# Reading an interface: a minibinder for a DUF523 protein

Our target is a DUF523 domain-containing protein from Desulfovibrionaceae, possibly just one domain of it: MEYVVSACLAGCHCRYDGKTTPDEHVLELVRQGRALPLCPEQLGGLPTPRSPFELLQGCALDRDGNDITPAMLHGVDEAMHLVRLAGCTRAILKSRSPSCGFGIIYDGTFSGIQVAGNGLFADRLHREGVVVESLDASPVD

Our starting design is a helical minibinder of 65 residues: SYYEYSEEWMEIMLKVAKKLFEKIKEKGGKEEDVKKLAKIVSDQFFPNNKEGKEKLLKEYKKLME

Predicted starting complex, target first:
């Protein structure tokens, strides 16, 4: 498959709030069998719905103060295993996500403040030479 | 509230899963890689949909035979 995509962009109800963020272009790639939809948070064993998390100093911290870094690293490892097997060379990822954000993420304070940085999955994909693009989409039920 | 998927959407996701299983087998993927993928895809595509998970497992078993 040419693309790996954030599962929420492909219509999966995998967001922390149980919503989806479908994008018509991503949906068409999925229908054509050109895109692999993945959610590293669910692959890490996190429930849906779940407490949201942000990145702070390399750690994944949820709103309740739990350190979910080991779960997220496991989920990213599982996602990268599938990316390698599928042979993905491009990625379309949900913007600002602590998993999938590319170039911009939240600052770890749950205050809506944005900083330069990459989500854990986006960073791993980029380091392995996958061409990452970021996409805005609005959550729906 | 978290929501149920439409029947049409389930069929599309099963087709995607089947195509992915076939592609991994073509690349020389081992049975353990395909089994691991089946679990991951099941949890990703059908996180709260038992029927979708069961259909996916049936497609997985066909590929392994």
């Amino acid at each position: 498959m040419e693309y790996v995509v954030s599962a929420c962009l492909a219509g999966c109800h995998c967001r922390y709030d149980g919503k989806t963020t479908p994008d018509e272009h991503v949906l068409e790639l999925v229908r054509q069998g050109r895109a692999l939809p993945l959610c590293p948070e669910q692959l890490g064993g996190l429930p849906t719905p779940r407490s949201p998390f942000e990145l702070l100093q390399g750690c994944a911290l949820d709103r309740d103060g739990n350190d979910i870094t080991p779960a997220m690293l496991h989920g990213v490892d599982e996602a990268m295993h599938l990316v390698r097997l599928a042979g993905c060379t491009r990625a379309i990822l949900k913007s600002r996500s602590p998993s999938c954000g590319f170039g911009i993420i939240y600052d770890g304070t749950f205050s809506g403040i944005q900083v330069a940085g990459n989500g854990l999955f986006a960073d791993r994909l980029h380091r392995e030479g996958v061409v990452v693009e970021s996409l805005d989409a609005s959550p729906v039920d | 509230s978290y929501y149920e998927y439409s029947e049409e959407w389930m069929e599309i996701m099963l087709k995607v899963a089947k195509k992915l299983f076939e592609k991994i087998k073509e690349k020389g993927g081992k049975e353990e890689d395909v089994k691991k993928l089946a679990k991951i895809v099941s949890d990703q595509f059908f996180p709260n949909n038992k029927e979708g998970k069961e259909k996916l497992l049936k497609e997985y078993k066909k590929l392994m035979e």

The site spans the target's helices, strands and loops. It offers nonpolar side chains such as Met1, Leu36, Pro37, Leu43, Leu82 and Leu85, alongside polar ones such as His13, Arg31 and Glu78. The binder meets it with an N-terminal loop and its first two helices.

Every structure and binding effect we will discuss is computed, and none comes from measurement. At each step we make substitutions in the best design so far, which we call the template, and compare the result with it.

## 1. Y5L and K23V

We begin with the binder's Tyr5, a loop residue that rests on target His13 and hydrogen-bonds to its backbone, and Lys23 in helix 1, which lies against target Met1.

What happens to predicted binding is that it stays roughly put, so we keep the template. The pose shifts: Leu5 has no steady partner, Val23 meets target Ala86, and a few other contacts fade. Apparently neither original side chain is essential.

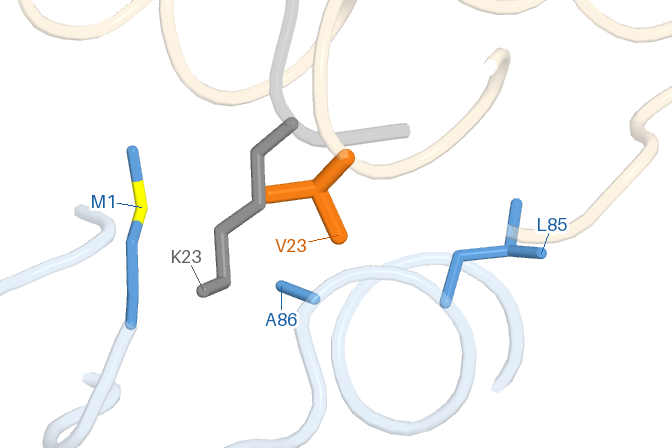
K23V near target Met1, Leu85 and Ala86, with the old side chain in gray, the new in orange and target residues in blue. The close-ups each come from a single predicted structure, whose polar contacts are dashed; a bond that most other predictions lack is treated as absent in the text.

## 2. I12Y and L20A

Both positions are in the binder's helix 1. Ile12 leans on target Arg31, and Leu20 on target Met1 and Leu36.

The pair may render the binder less potent, by prediction, and we set it aside. The model cannot place this variant reliably. Alanine could leave a gap, or tyrosine could crowd its neighbors, but we cannot separate the two.

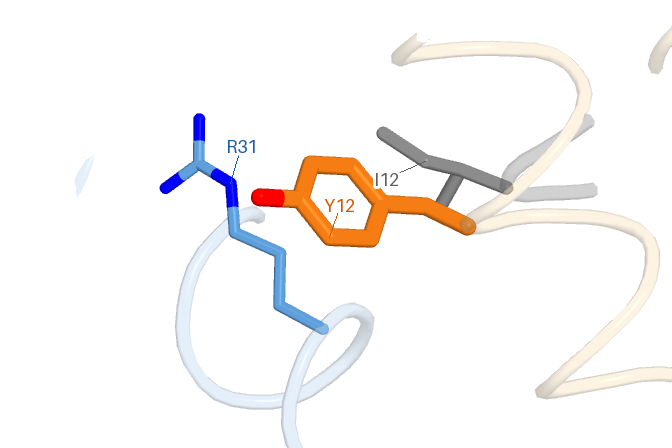
I12Y beside target Arg31.

## 3. L20Y and I40V

Now the binder's Leu20 grows, while Ile40 in helix 2, which sits against target Leu43 and Leu82, shrinks.

In the calculation, this appears to compromise binding, and the template stands. Again there is no trustworthy pose. Tyrosine may be too large and polar for these greasy surroundings, and valine may fall short of the target's leucines.

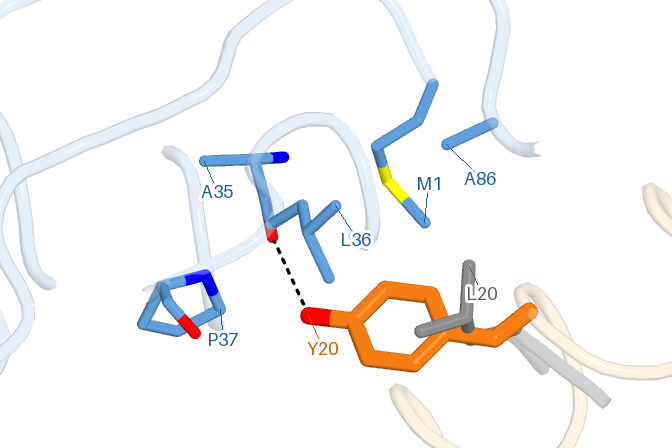
L20Y among target Met1, Ala35, Leu36, Pro37 and Ala86.

## 4. E4N and K36R

The binder's Glu4, in the opening loop, has no lasting target contact. Its Lys36, in helix 2, forms a salt bridge with target Glu78.

What happens to predicted binding is that it goes up, and this becomes our template. Asn4 touches and hydrogen-bonds to target His13, while Arg36 preserves the bridge. Next door, binder Tyr3 gains target Glu24 and Leu27, though some contacts elsewhere loosen. A better-seated loop or arginine's broader charged group could each explain the gain.

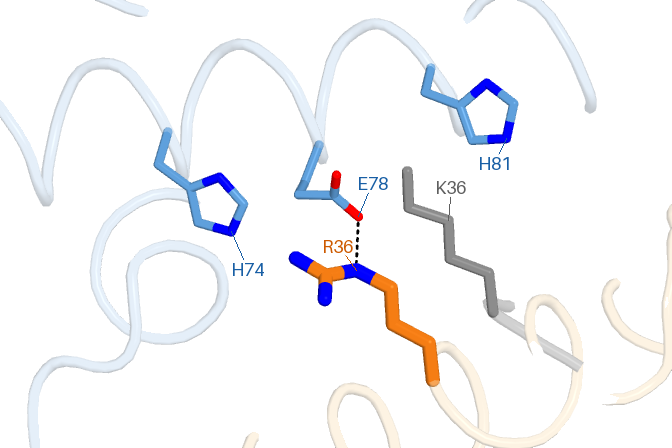
K36R with target His74, Glu78 and His81.

## 5. V16F

Here is a single substitution in helix 1. In our current template, binder Val16 nestles against target Met1 and Pro37.

The model suggests V16F may render the binder far less potent, so valine stays. No dependable pose emerges. The likely reason is space: a phenyl ring where a small side chain fits could push the helix off the target.

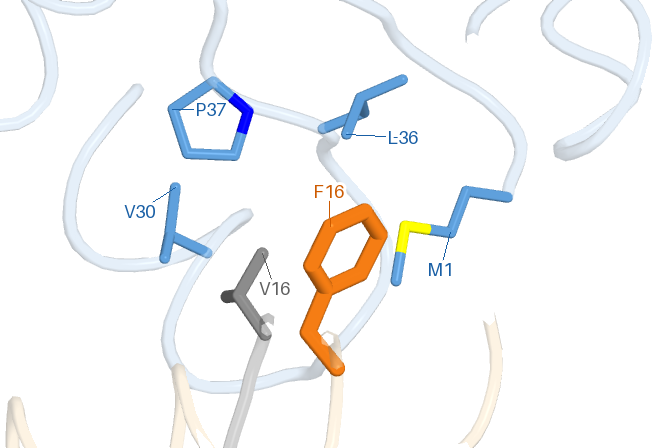
V16F amid target Met1, Val30, Leu36 and Pro37.

## 6. R36S and F45V

Over in helix 2, binder Arg36 pairs with target Glu78, and Phe45 covers target Cys12 and Pro37.

By prediction, these substitutions appear to weaken binding, and we drop them. The binder's placement becomes uncertain. Serine cannot form a salt bridge, and valine offers much less surface than a ring, so either loss could matter.

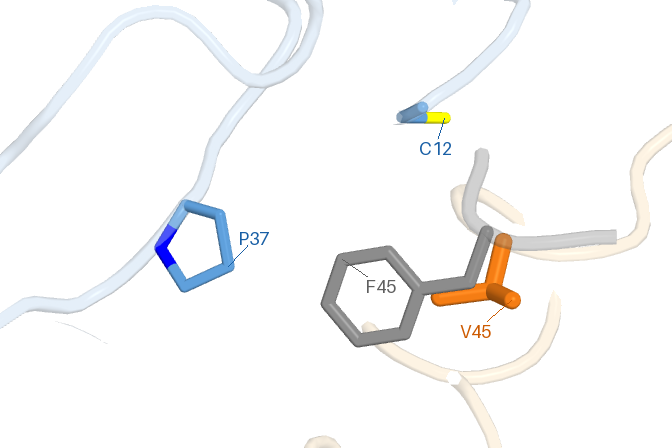
F45V next to target Cys12 and Pro37.

## 7. N4E and N48H

This step returns binder Asn4, with its hydrogen bond to target His13, to glutamate. It also changes Asn48, a binder loop residue with no regular partner.

What happens to computed binding is very little, and the template remains. Glu4 lets go of the target, binder Tyr3 loses target Glu24 and Leu27, and His48 only grazes target Thr48. This hints that Arg36 mattered more in step 4, although His48 could be masking a loss.

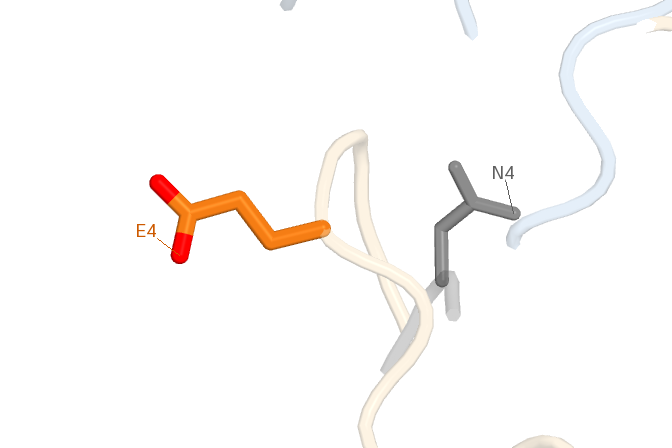
N4E, with the old binder laid onto the new pose and no target residue near enough to draw.

## 8. K27F

The binder's Lys27, late in helix 1, rests on target Leu85.

K27F may leave the binder about equally potent in the model, so we stay with lysine. Phenylalanine meets the same leucine, and binder Tyr3 picks up target Gly11. Presumably lysine's hydrocarbon stem already supplies the nonpolar contact this spot can use.

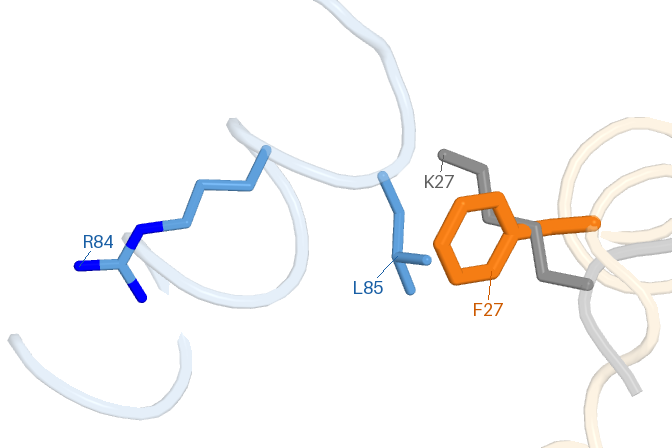
K27F by target Arg84 and Leu85.

## 9. D33E and F45Y

These are two conservative substitutions in helix 2. Binder Asp33 currently holds no steady contact, while Phe45 lies over target Cys12 and Pro37.

In the prediction, the pair appears to boost binding, and we carry both forward. The longer Glu33 reaches target His81 with a hydrogen bond. Tyr45 keeps the ring's packing and adds a hydrogen bond to the backbone of target Pro37. Either new bond could be responsible.

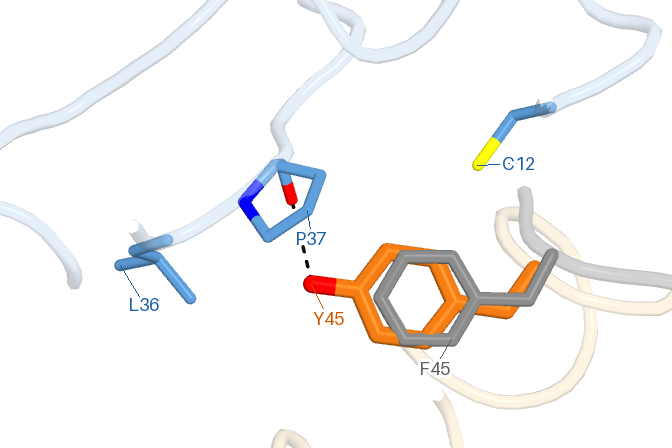
F45Y with target Cys12, Leu36 and Pro37.

## 10. N4D and Q44K

Binder Asn4 touches target His13. Gln44, in helix 2, lies along target Leu38 and Cys39, hydrogen-bonding to the cysteine's backbone. Both now receive a charge.

What happens to predicted binding is that it drops sharply, and we discard the pair. The model finds no convincing pose. Since an acid at position 4 was tolerated earlier, suspicion falls on Lys44, whose charge may be costly to bury.

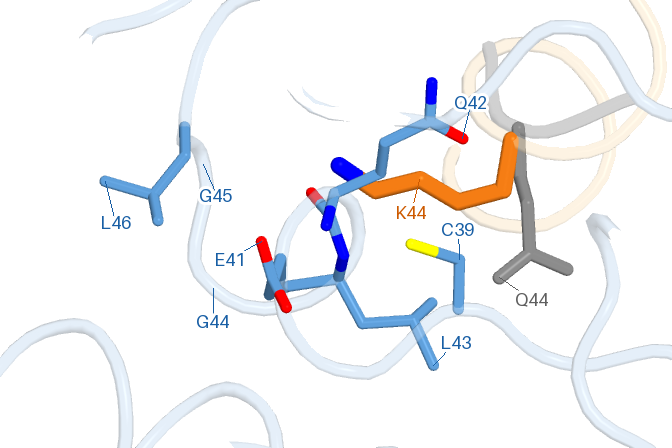
Q44K, with the variant laid onto the earlier design's pose, near target Cys39, Gln42 and Leu43.

## 11. L20F

We return to binder Leu20, which now sits against target Leu36 and Leu82.

L20F may render the binder less potent than the template, the model says, so leucine stays. The ring keeps both partners and adds target Ala86, while binder Tyr3 slips off target Leu27. Notice that touching more is not necessarily fitting better. Together with the alanine and tyrosine variants, this suggests a space sized for leucine.

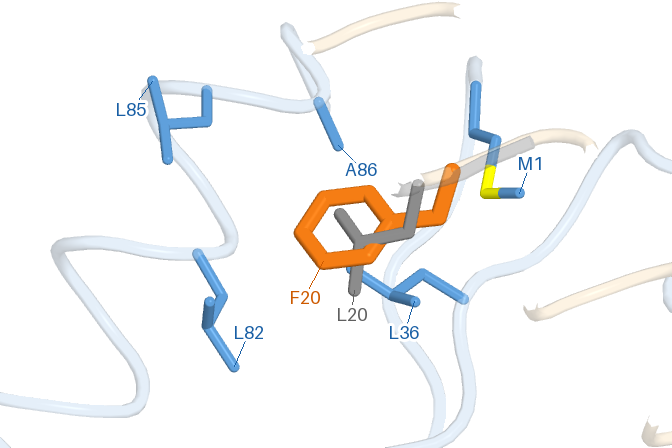
L20F among target Met1, Leu36, Leu82, Leu85 and Ala86.

## 12. Y3M

In the opening loop, binder Tyr3 lies on target Leu27 and hydrogen-bonds to target Arg31.

Computationally, Y3M appears to be about neutral, and the template is unchanged. Methionine keeps the leucine contact and gives up the hydrogen bond. That bond probably adds little, perhaps because water competes for it.

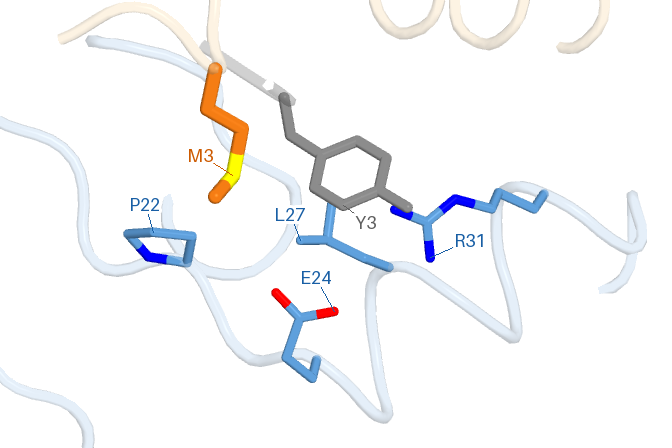
Y3M near target Pro22, Glu24, Leu27 and Arg31.

## 13. Q44I

Now binder Gln44 changes alone, giving up the amide of a residue that packs along target Leu38 and Cys39 and bonds to the latter's backbone.

What happens to predicted binding is that it rises greatly, and we have a new template. Ile44 settles against target Cys12, Cys39 and Gln42. With only one substitution, the credit is clear. We can infer that this patch values nonpolar packing over the hydrogen bond, which also fits the result with lysine.

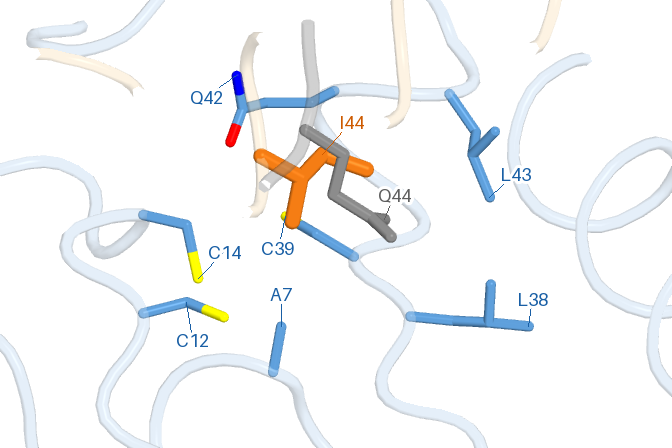
Q44I surrounded by target Ala7, Cys12, Cys14, Leu38, Cys39, Gln42 and Leu43.

## 14. L20F and E51K

Binder Leu20 still contacts target Leu36 and Leu82. Glu51, in helix 3, has no steady target partner.

Together these may render the binder less potent, as modelled, and neither is kept. Phe20 again adds target Ala86, but binder Lys23 loses that same residue, and Lys51 finds no partner. Given step 11, the ring is the likelier cause.

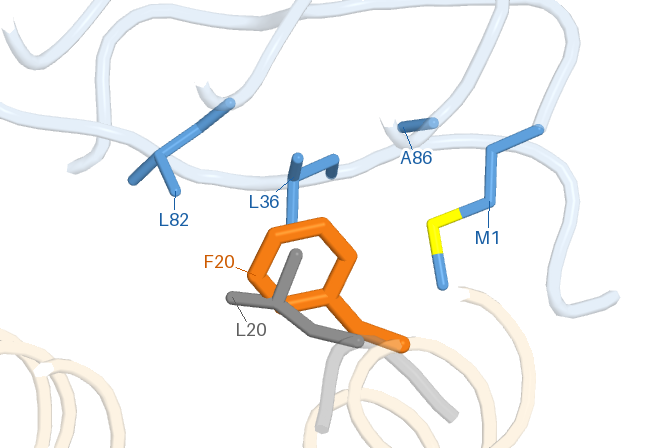
L20F with target Met1, Leu36, Leu82 and Ala86.

## 15. W9Q and Y45R

Two binder aromatics change here. Trp9, in helix 1, just brushes target Ala10 and Leu27. Tyr45 covers target Cys12 and Pro37 and bonds to the proline's backbone.

In the model, this appears to compromise binding severely, so the template holds. We get no reliable pose. Arginine probably suits that nonpolar surface poorly, though losing tryptophan might also unsettle the binder's own fold.

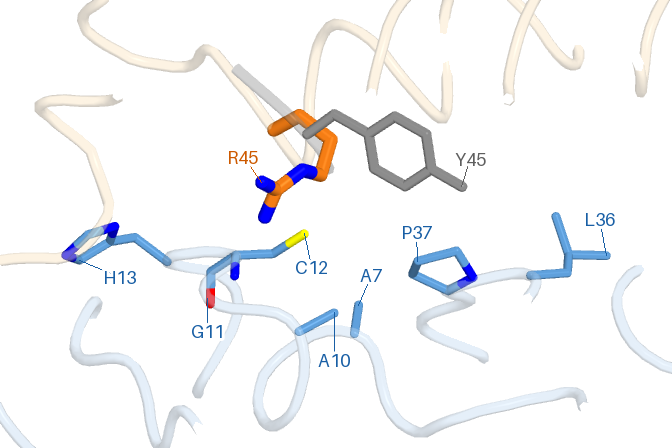
Y45R, with the variant laid onto the earlier design's pose, near target Cys12, His13, Leu36 and Pro37.

## 16. K27L and Y45F

Binder Lys27, resting on target Leu85, becomes leucine. Tyr45, on target Cys12 and Pro37, sheds its hydroxyl.

What happens to predicted binding is that it goes down, and we keep the template. Leu27 still meets target Leu85. Phe45 retains target Pro37 but loses the hydrogen bond and the Cys12 contact. Elsewhere, binder Asp43 gains a backbone hydrogen bond with target Gln42, and binder Lys23 leaves target Ala86. Since position 27 tolerated phenylalanine, the missing hydroxyl is the more plausible cause.

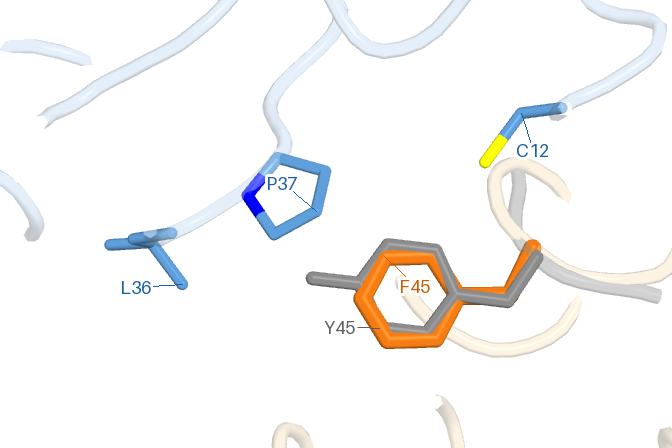
Y45F beside target Cys12, Leu36 and Pro37.

## 17. Y45V and P47Y

Binder Tyr45 gives up the ring it holds over target Cys12 and Pro37. Pro47, in the following loop and touching target His13, gains one.

The prediction is that these may render the binder much less potent, so we leave them behind. Val45 scarcely reaches target Cys12. Tyr47 packs against target Thr48 and bonds to its backbone, and binder Val16 gains target Pro37. These gains seem unable to replace the ring at 45, though removing proline may also disturb the loop.

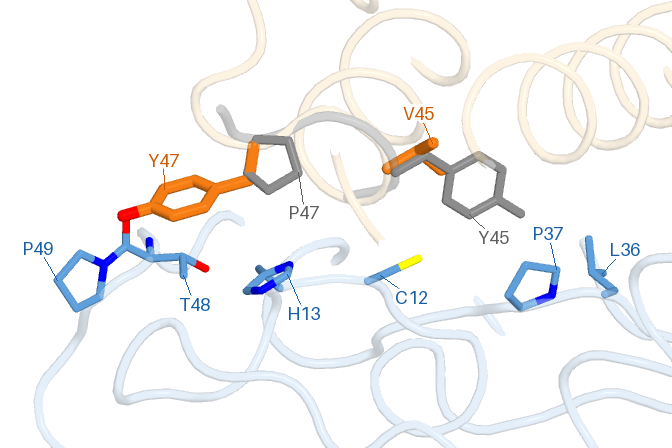
P47Y and Y45V with target Cys12, His13, Leu36, Pro37, Thr48 and Pro49.

## What this target wants

The best design overall comes from step 13: SYYNYSEEWMEIMLKVAKKLFEKIKEKGGKEEEVKRLAKIVSDIYFPNNKEGKEKLLKEYKKLME

It carries E4N, D33E, K36R, Q44I and F45Y. It has a confidently modelled interface and is predicted to bind far better than the starting design.

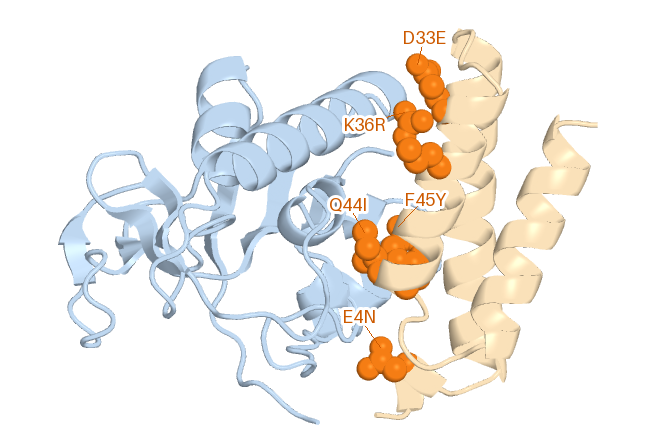
The whole final complex, with the target in pale blue, the binder in pale orange and side chains that differ from the start as orange spheres.

So what do the predictions favor? Above all, they favor a branched nonpolar side chain at binder position 44, against target Cys12, Cys39 and Gln42. Beside it they favor tyrosine at 45, with its ring on target Pro37 and a hydrogen bond to that backbone.

Along helix 1, they favor modest aliphatic residues: valine at 16 against target Met1, and leucine at 20 against target Leu36 and Leu82. Binder Ile12, Ile24, Leu37 and Ile40 extend the nonpolar face, though none was tested alone.

The edges, at binder positions 3, 4, 5, 23 and 27, look more forgiving. Glu33 and Arg36 arrived with predicted gains, but neither holds a steady target contact in the final model, so their value is less certain.

The predictions argue against aromatic bulk at 16 or 20 and, more tentatively, against positive charge at 44 or 45 or losing the ring at 45. On this target, they favor side chains that fit the space over those that simply touch more of it.